Edits to a minibinder against an Lrp/AsnC family transcriptional regulator

The target was an Lrp/AsnC family transcriptional regulator.

Target sequence: MQIDDTDRRLLRQLLANPMAPTADLAARAGVTEATCWRRLDRLRARGILRGQQAVIDWRALGFQVEVSLRVTLDKTNPRAFDEFIAQARLVPEVLEIQTFLGRVDLRLNIIARDMGHYQEIYRDRILTLPHITDLEALMHLSDIKSDESLPI

Starting binder: ERRYVLPLATVDGFRFYLEIDVRDRRRLRELLRRAERLIEEFIRAFPDLSERDAEEIRRQFREIKREILEQ

Predicted structure:
Amino acid sequence: MQIDDTDRRLLRQLLANPMAPTADLAARAGVTEATCWRRLDRLRARGILRGQQAVIDWRALGFQVEVSLRVTLDKTNPRAFDEFIAQARLVPEVLEIQTFLGRVDLRLNIIARDMGHYQEIYRDRILTLPHITDLEALMHLSDIKSDESLPI
Amino acid sequence: ERRYVLPLATVDGFRFYLEIDVRDRRRLRELLRRAERLIEEFIRAFPDLSERDAEEIRRQFREIKREILEQ
């Protein structure tokens, strides 16, 4: 499935101004509003434009603790990954789950309001997850908020 | 140096670390105050830590703080 230069211009404008009205996106991309609607609709239908999401500064909402939790599973059970991931997804404070090949099997990104809250999540929700053989918690503290963008 | 790693504890065989990522040294004192506060919260949140282990964490943080400030 190919995208053309017009599609690329629209996607760049959308990434730069996700909240912009369709008329503004069209004008910045050099197309009519009707063309903009049709092109974005086709990009959605083909699964290229999968959606939009809000990016919220959870630190401003009072979450002061961020933990990268590295997990090793007992892989003698062939369902270990599927069962672990299914249960880990139920933990609201787990923002991200990544899988790896190597000594560490997964990484969870966890947020909490404070260390007391993290300890509760850890004891009540993390330690109860199935198949864990090892955990390593890296509590991250930085003076800079990170940004996200696509290299297009 | 931009990243400093402090071992905090091993609890039930599982390891805990603090990573301090210094990118803007103009905010350094605030970052170090936040690190110290987080360390004290950790010690309170995991009461099975002995007073000796808690003091060792504090000692190691003071060494890292000195290294950061001397840069």
């Amino acid at each position: 499935m190919q995208i053309d230069d017009t599609d690329r211009r629209l996607l760049r404008q959308l990434l730069a101004n996700p909240m912009a009205p369709t008329a503004d996106l069209a004008a910045r991309a050099g197309v009519t509003e009707a063309t903009c609607w049709r092109r974005l609709d086709r990009l959605r239908a083909r699964g290229i434009l999968r959606g939009q999401q809000a990016v919220i500064d959870w630190r401003a909402l009072g979450f002061q603790v961020e933990v990268s939790l590295r997990v090793t599973l007992d892989k003698t059970n062939p369902r270990a990954f599927d069962e672990f991931i299914a249960q880990a997804r139920l933990v609201p404070e787990v923002l991200e789950i990544q899988t790896f090949l190597g000594r560490v099997d997964l990484r969870l990104n966890i947020i909490a309001r404070d260390m007391g809250h993290y300890q509760e999540i850890y004891r009540d929700r993390i330690l109860t997850l199935p198949h864990i053989t090892d955990l390593e918690a890296l509590m991250h503290l930085s003076d800079i908020k990170s940004d996200e963008s696509l290299p297009i | 140096e931009r990243r400093y790693v402090l071992p905090l504890a091993t609890v039930d065989g599982f390891r805990f670390y603090l990573e301090i990522d210094v990118r803007d040294r103009r905010r350094l004192r605030e970052l170090l105050r936040r690190a110290e506060r987080l360390i004290e919260e950790f010690i309170r949140a995991f009461p099975d830590l002995s007073e000796r282990d808690a003091e060792e964490i504090r000692r190691q943080f003071r060494e890292i703080k000195r290294e950061i400030l001397e840069q």

All structures and binding outcomes here are predictions from modeled interfaces, not measurements.

F16L+I20A+F46M on the binder sent predicted binding far below the starting design, and the complex could not be modeled reliably. F16, on the binder's second strand, had rested against target Y122, A137 and M139, while its neighbor I20 grazed target L141. Binder F46, in a loop, had covered target Q119 and Y122. Losing aromatic and aliphatic bulk together probably left this largely hydrophobic surface underfilled.

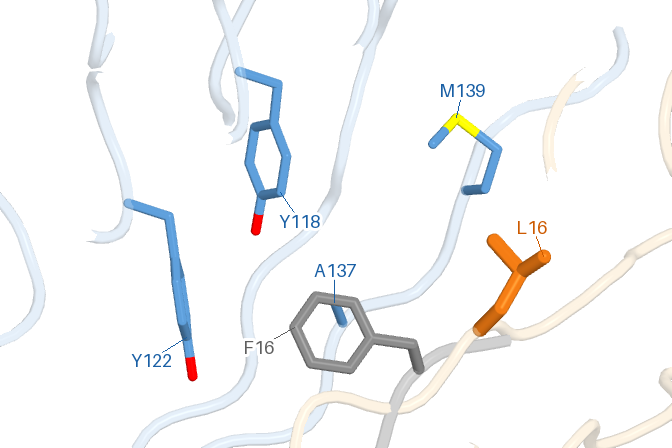
F16L near target Y118, Y122, A137 and M139, with the old side chain gray, the new one orange and target residues blue. Only one of the repeated predictions is pictured each time, with dashes for its possible hydrogen bonds; the text counts only contacts that most of the models share.

Introducing F14L+R15K+L18I+E19G was predicted to lower binding sharply, again without a dependable structure. All lay on the second strand, which paired with a target strand. F14 had touched target L127, D134 and L135, R15 had formed salt bridges to target D134 and E136, L18 had met target M139, and E19 had hydrogen-bonded to target H140. Glycine may also have loosened the strand.

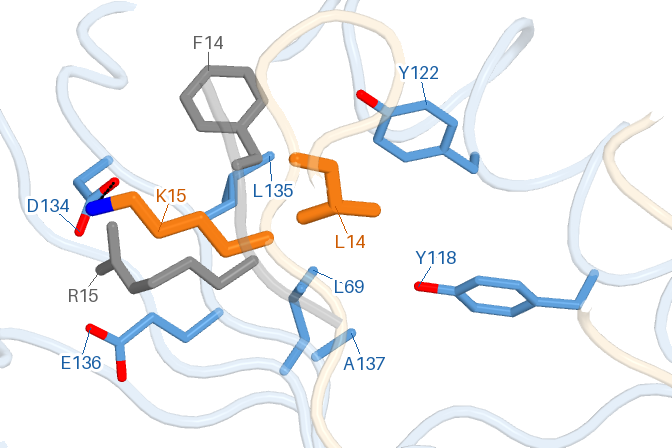
F14L and R15K near target Y122, D134, L135 and E136.

Predicted binding with D21Y+E41D improved, and this mutant became the incumbent. Y21 kept the backbone pairing with target L141 and laid its ring against target H140 as well as S142. On the first helix, the shorter D41 still touched target M115 but lost the hydrogen bond to its backbone. Elsewhere, binder D12 gained a salt bridge to target R123, and binder V11 a backbone hydrogen bond to target Y122.

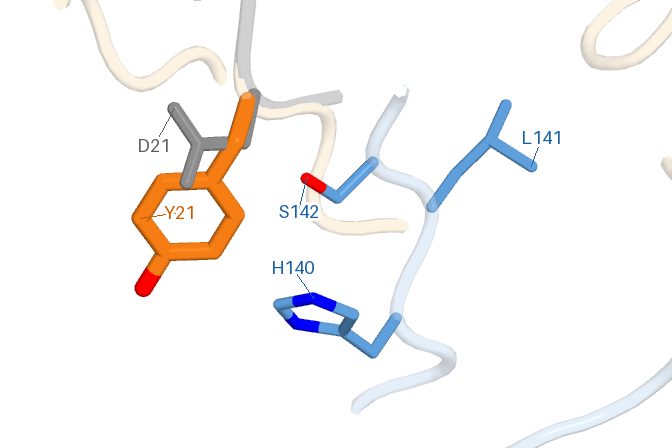
D21Y beside target H140, L141 and S142.

Y21D+E30D+D41E brought predicted binding down against the incumbent. This undid both previous edits and shortened a residue with no lasting target contact. D21 no longer reached target H140, and E41 simply stayed against target M115. Binder R34 traded its hydrogen bond to the target S142 backbone for a salt bridge to D143. The reversal supported the earlier pair without separating its members.

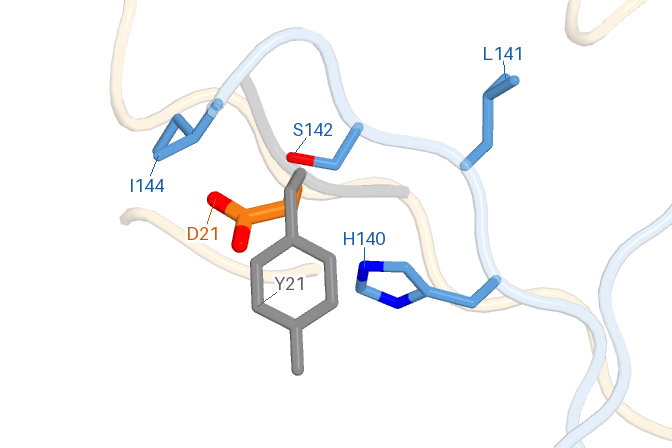
Y21D beside target H140, L141, S142 and I144.

Introducing F14H+E19D+I20L+Y21E raised predicted binding, making a new incumbent. H14 gave up contact with target L127 and D134 but hydrogen-bonded to target Y122, as phenylalanine cannot. D19 made a hydrogen bond to target H140 that E19 had lacked in the previous incumbent. L20 settled against target L141, which binder L18 and L38 now also touched. E21 kept tyrosine's contacts, suggesting that reach mattered more there than a ring.

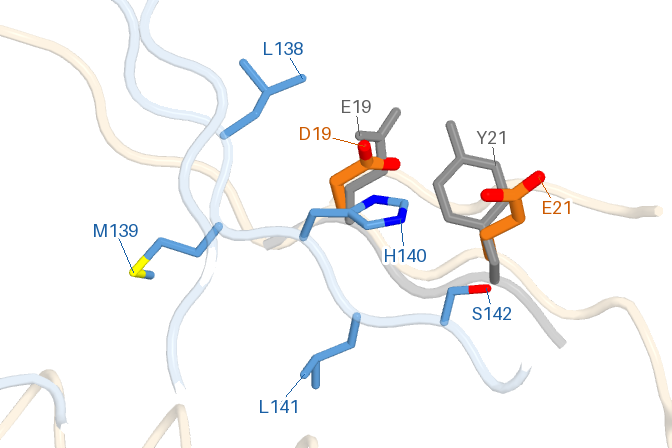
E19D and Y21E along target L138 through S142.

Predicted binding with L8K+D19N+D24S worsened greatly, leaving no trustworthy model. L8, on the first strand, had lain against target M139, an unfavorable spot for lysine's charge. Asparagine removed the charge from binder D19, the partner of target H140. Loop residue D24 had bonded to target D143 through its backbone, so any effect of serine was less obvious.

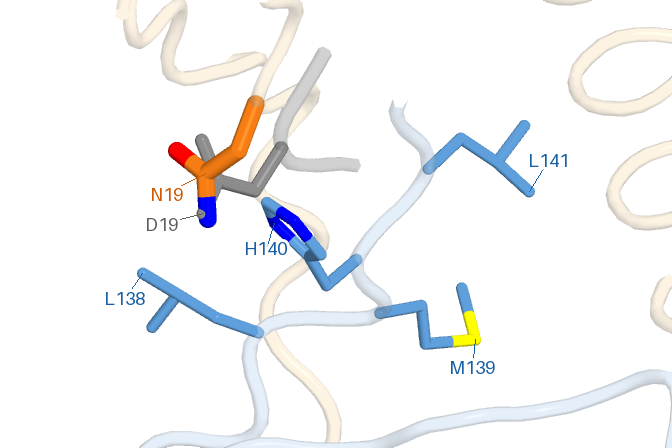
D19N, laid onto the earlier design's pose, near target L138 through L141.

D12E+D19Q+D41N+F42Y put predicted binding far below the incumbent, with the binder's placement uncertain. The edits lengthened the acid paired with target R123 and neutralized those beside target H140 and M115. They also added a hydroxyl to binder F42, which had sat against target M115 and M139. Burying that polar group among methionines may have been costly.

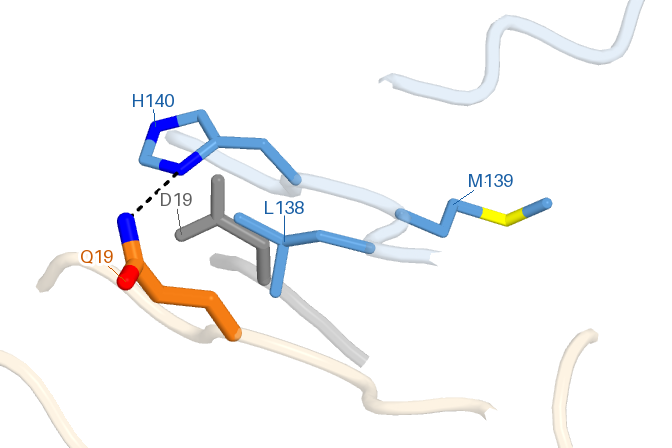
D19Q near target L138, M139 and H140.

Introducing V11I+V22I+D53E raised predicted binding, and the mutant took over as incumbent. I11 only brushed target Y122, losing valine's backbone hydrogen bond. I22, like V22, grazed target D143, and position 53 on the second helix stayed clear of the target. Binder E21 gained a hydrogen bond to target H140, so the benefit may have been indirect.

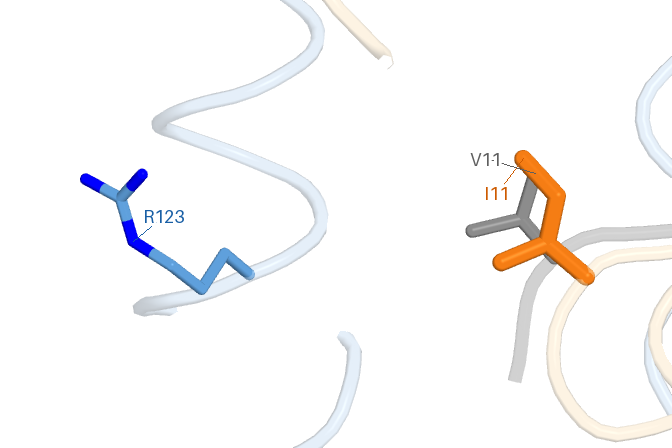
V11I near target R123.

Predicted binding with H14F+D19E+E21D+D41E fell steeply, and no reliable complex emerged. The edits removed the side chains hydrogen-bonded to target Y122 and H140 and lengthened the one beside target M115. Each restored a residue that the starting design had accommodated, so their value apparently depended on the surrounding sequence.

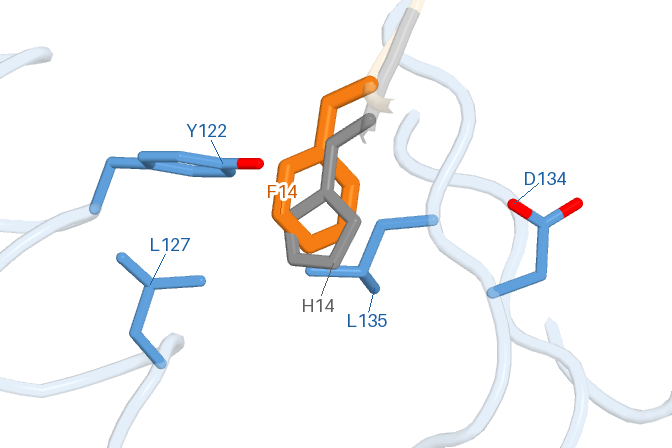
H14F near target Y122, L127, D134 and L135.

Y17T+D19L+F42W drove predicted binding far down, although the strand pairing survived. T17 hydrogen-bonded to target E136 but offered less surface than the tyrosine that had lain across target E136 and L138. L19 touched target L138 and H140 but could not hydrogen-bond to the histidine. W42 still met target M115 and M139, perhaps with too much bulk.

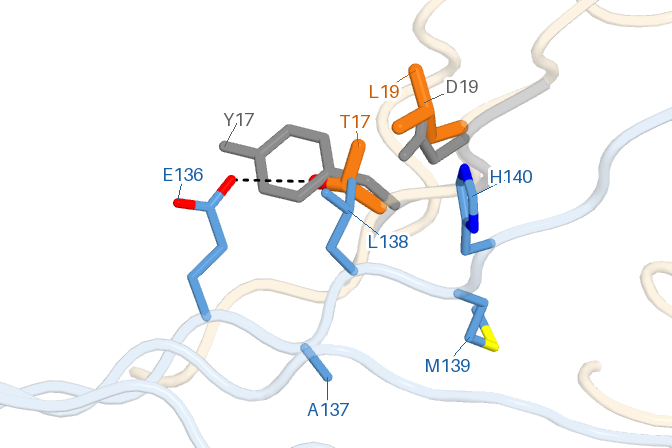
Y17T and D19L along target E136 through H140.

Introducing R25W+D48Q+K65R left predicted binding about level, and the incumbent stayed. Positions 48 and 65 made no persistent target contact before or after. In the loop following the second strand, W25 lost arginine's backbone hydrogen bond to target D143, and binder E21 lost its bonds to target H140, S142 and D143. This end of the interface seemed to tolerate some loosening.

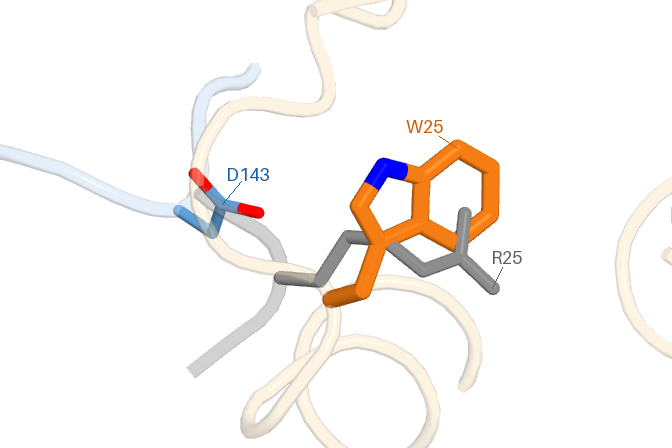
R25W near target D143.

Predicted binding with L8P+L18Y+R34M worsened severely, with no dependable structure. Proline probably disturbed the first strand where L8 had met target M139, and tyrosine may have crowded the space L18 filled beside target L141. Methionine removed the charge of helix residue R34 near target R59, but also the side chain that had hydrogen-bonded to the target S142 backbone.

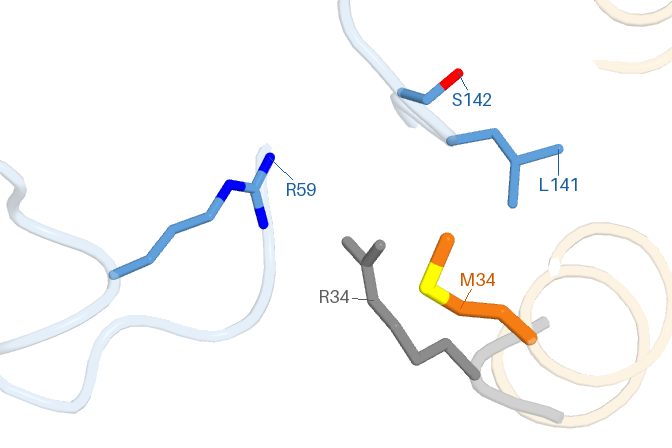
R34M near target R59, L141 and S142.

R15K+L31I+F46L sent predicted binding far below the incumbent. K15 retained the backbone pairing but lost the salt bridges to target D134 and E136, which arginine's broad guanidinium had spanned. I31 kept leucine's contacts with target L141 through D143. L46 left target Y122 and only skimmed Q119, and binder E21 shed hydrogen bonds. Both lost charge pairing and lost aromatic cover were plausible causes.

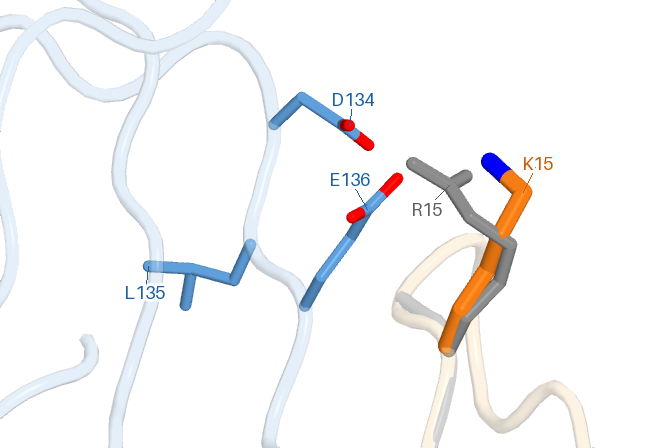
R15K beside target D134, L135 and E136.

Introducing H14I+F16L+L18I lowered predicted binding greatly, and the complex could not be placed with confidence. Isoleucine could not replace histidine's hydrogen bond to target Y122, leucine shrank the side chain against target Y122, A137 and M139, and I18 reshaped the one beside target L141. Staying hydrophobic was apparently not enough on this face of the strand.

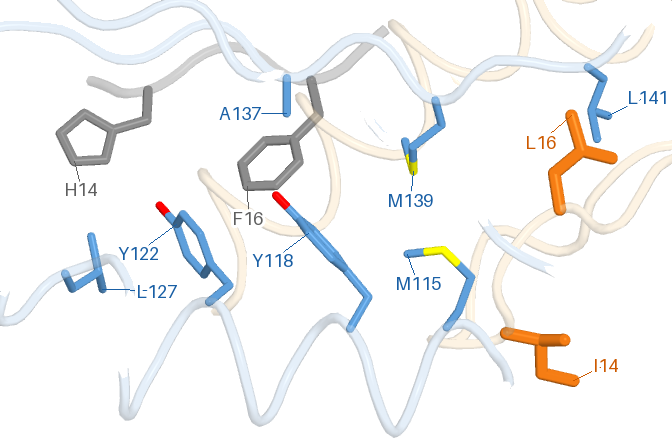
F16L and H14I, laid onto the earlier design's pose, near target Y122, L127, A137 and M139.

Predicted binding with Y4F+E30A worsened. Neither position, on the first strand and first helix respectively, held a lasting target contact before or after. Binder R27 moved against target D143, while binder E21 and R25 lost backbone bonds around target S142 and D143. Direct contacts did not explain the decline.

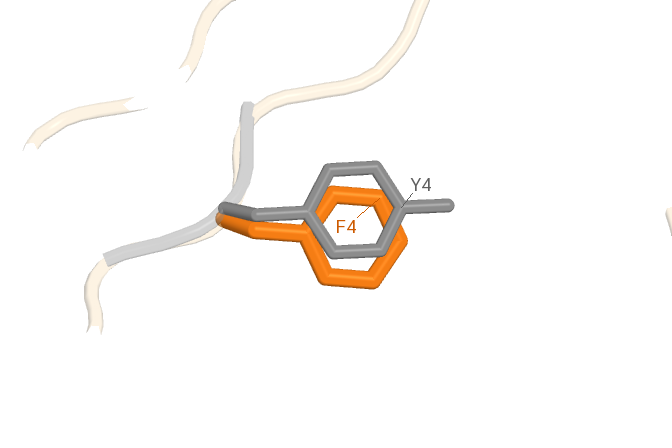
Y4F, with no target residue close enough to draw.

R15E+I22L+R25P+L31I brought predicted binding down. E15 kept the strand pairing but replaced the salt bridges with a like charge beside target E136. P25 lost the backbone bond to target D143, L22 and I31 changed little, and binder H14 switched from target Y122 to the L135 backbone. The drop was milder than with R15K+L31I+F46L despite the charge reversal, hinting that F46L had contributed there.

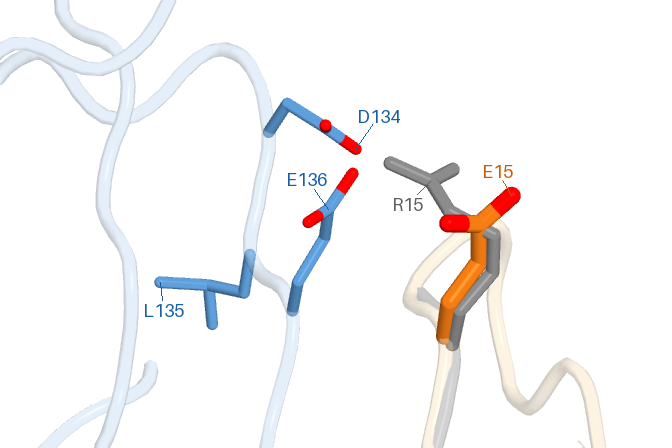
R15E beside target D134, L135 and E136.

Introducing A9V+I39V+D48Q+E51P raised predicted binding, and this mutant replaced the incumbent. None of these positions engaged the target steadily, before or after. Binder Y17 gained a hydrogen bond to target E136 and binder F46 reached target Y118, while binder L18 left target L141. A small adjustment of the binder's fold may have been responsible.

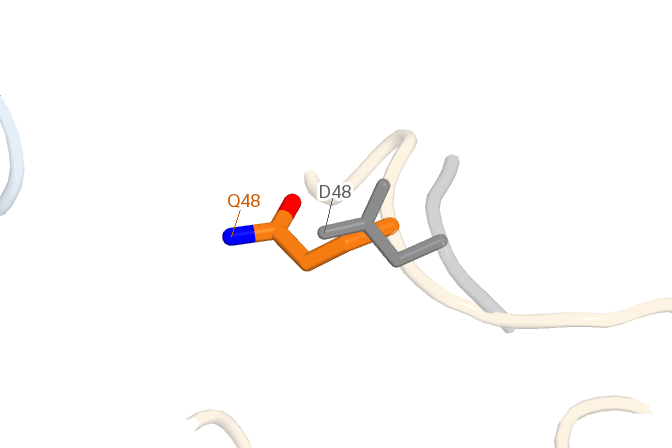
D48Q, with no target residue close enough to draw.

That mutant was the best overall, with a confidently modeled interface and predicted binding far above the start. It carried A9V+V11I+F14H+E19D+I20L+D21E+V22I+I39V+E41D+D48Q+E51P+D53E.

Final binder: ERRYVLPLVTIDGHRFYLDLEIRDRRRLRELLRRAERLVEDFIRAFPQLSPREAEEIRRQFREIKREILEQ

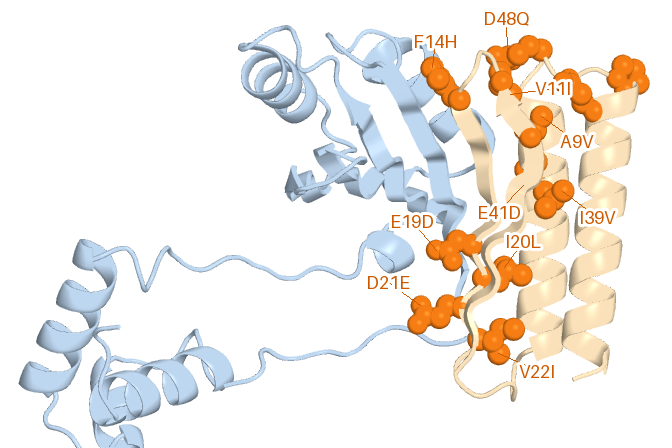
The final complex, with the target pale blue, the binder pale orange and side chains that differ from the start as orange spheres.

The predictions favor a binder whose second strand pairs backbone to backbone with target L135 through D143. Along it, they favor arginine at 15 for target D134 and E136, tyrosine at 17 across target E136 and L138, and aspartate at 19 with glutamate at 21 for target H140. Histidine at 14 supplies a hydrogen bond to target Y122.

The hydrophobic surface appears to want phenylalanine at binder positions 16, 42 and 46, covering target M115, Y118, Y122, A137 and M139, and leucine at 20, 31 and 38 around target L141. Binder R34 holds the target S142 backbone, and a short acid at 41 sits beside target M115.

The predictions argue against shrinking those phenylalanines, enlarging F42, replacing R15, neutralizing D19, or disturbing L8 and L18. Because every mutant combined several edits, these preferences remain inferences about individual positions.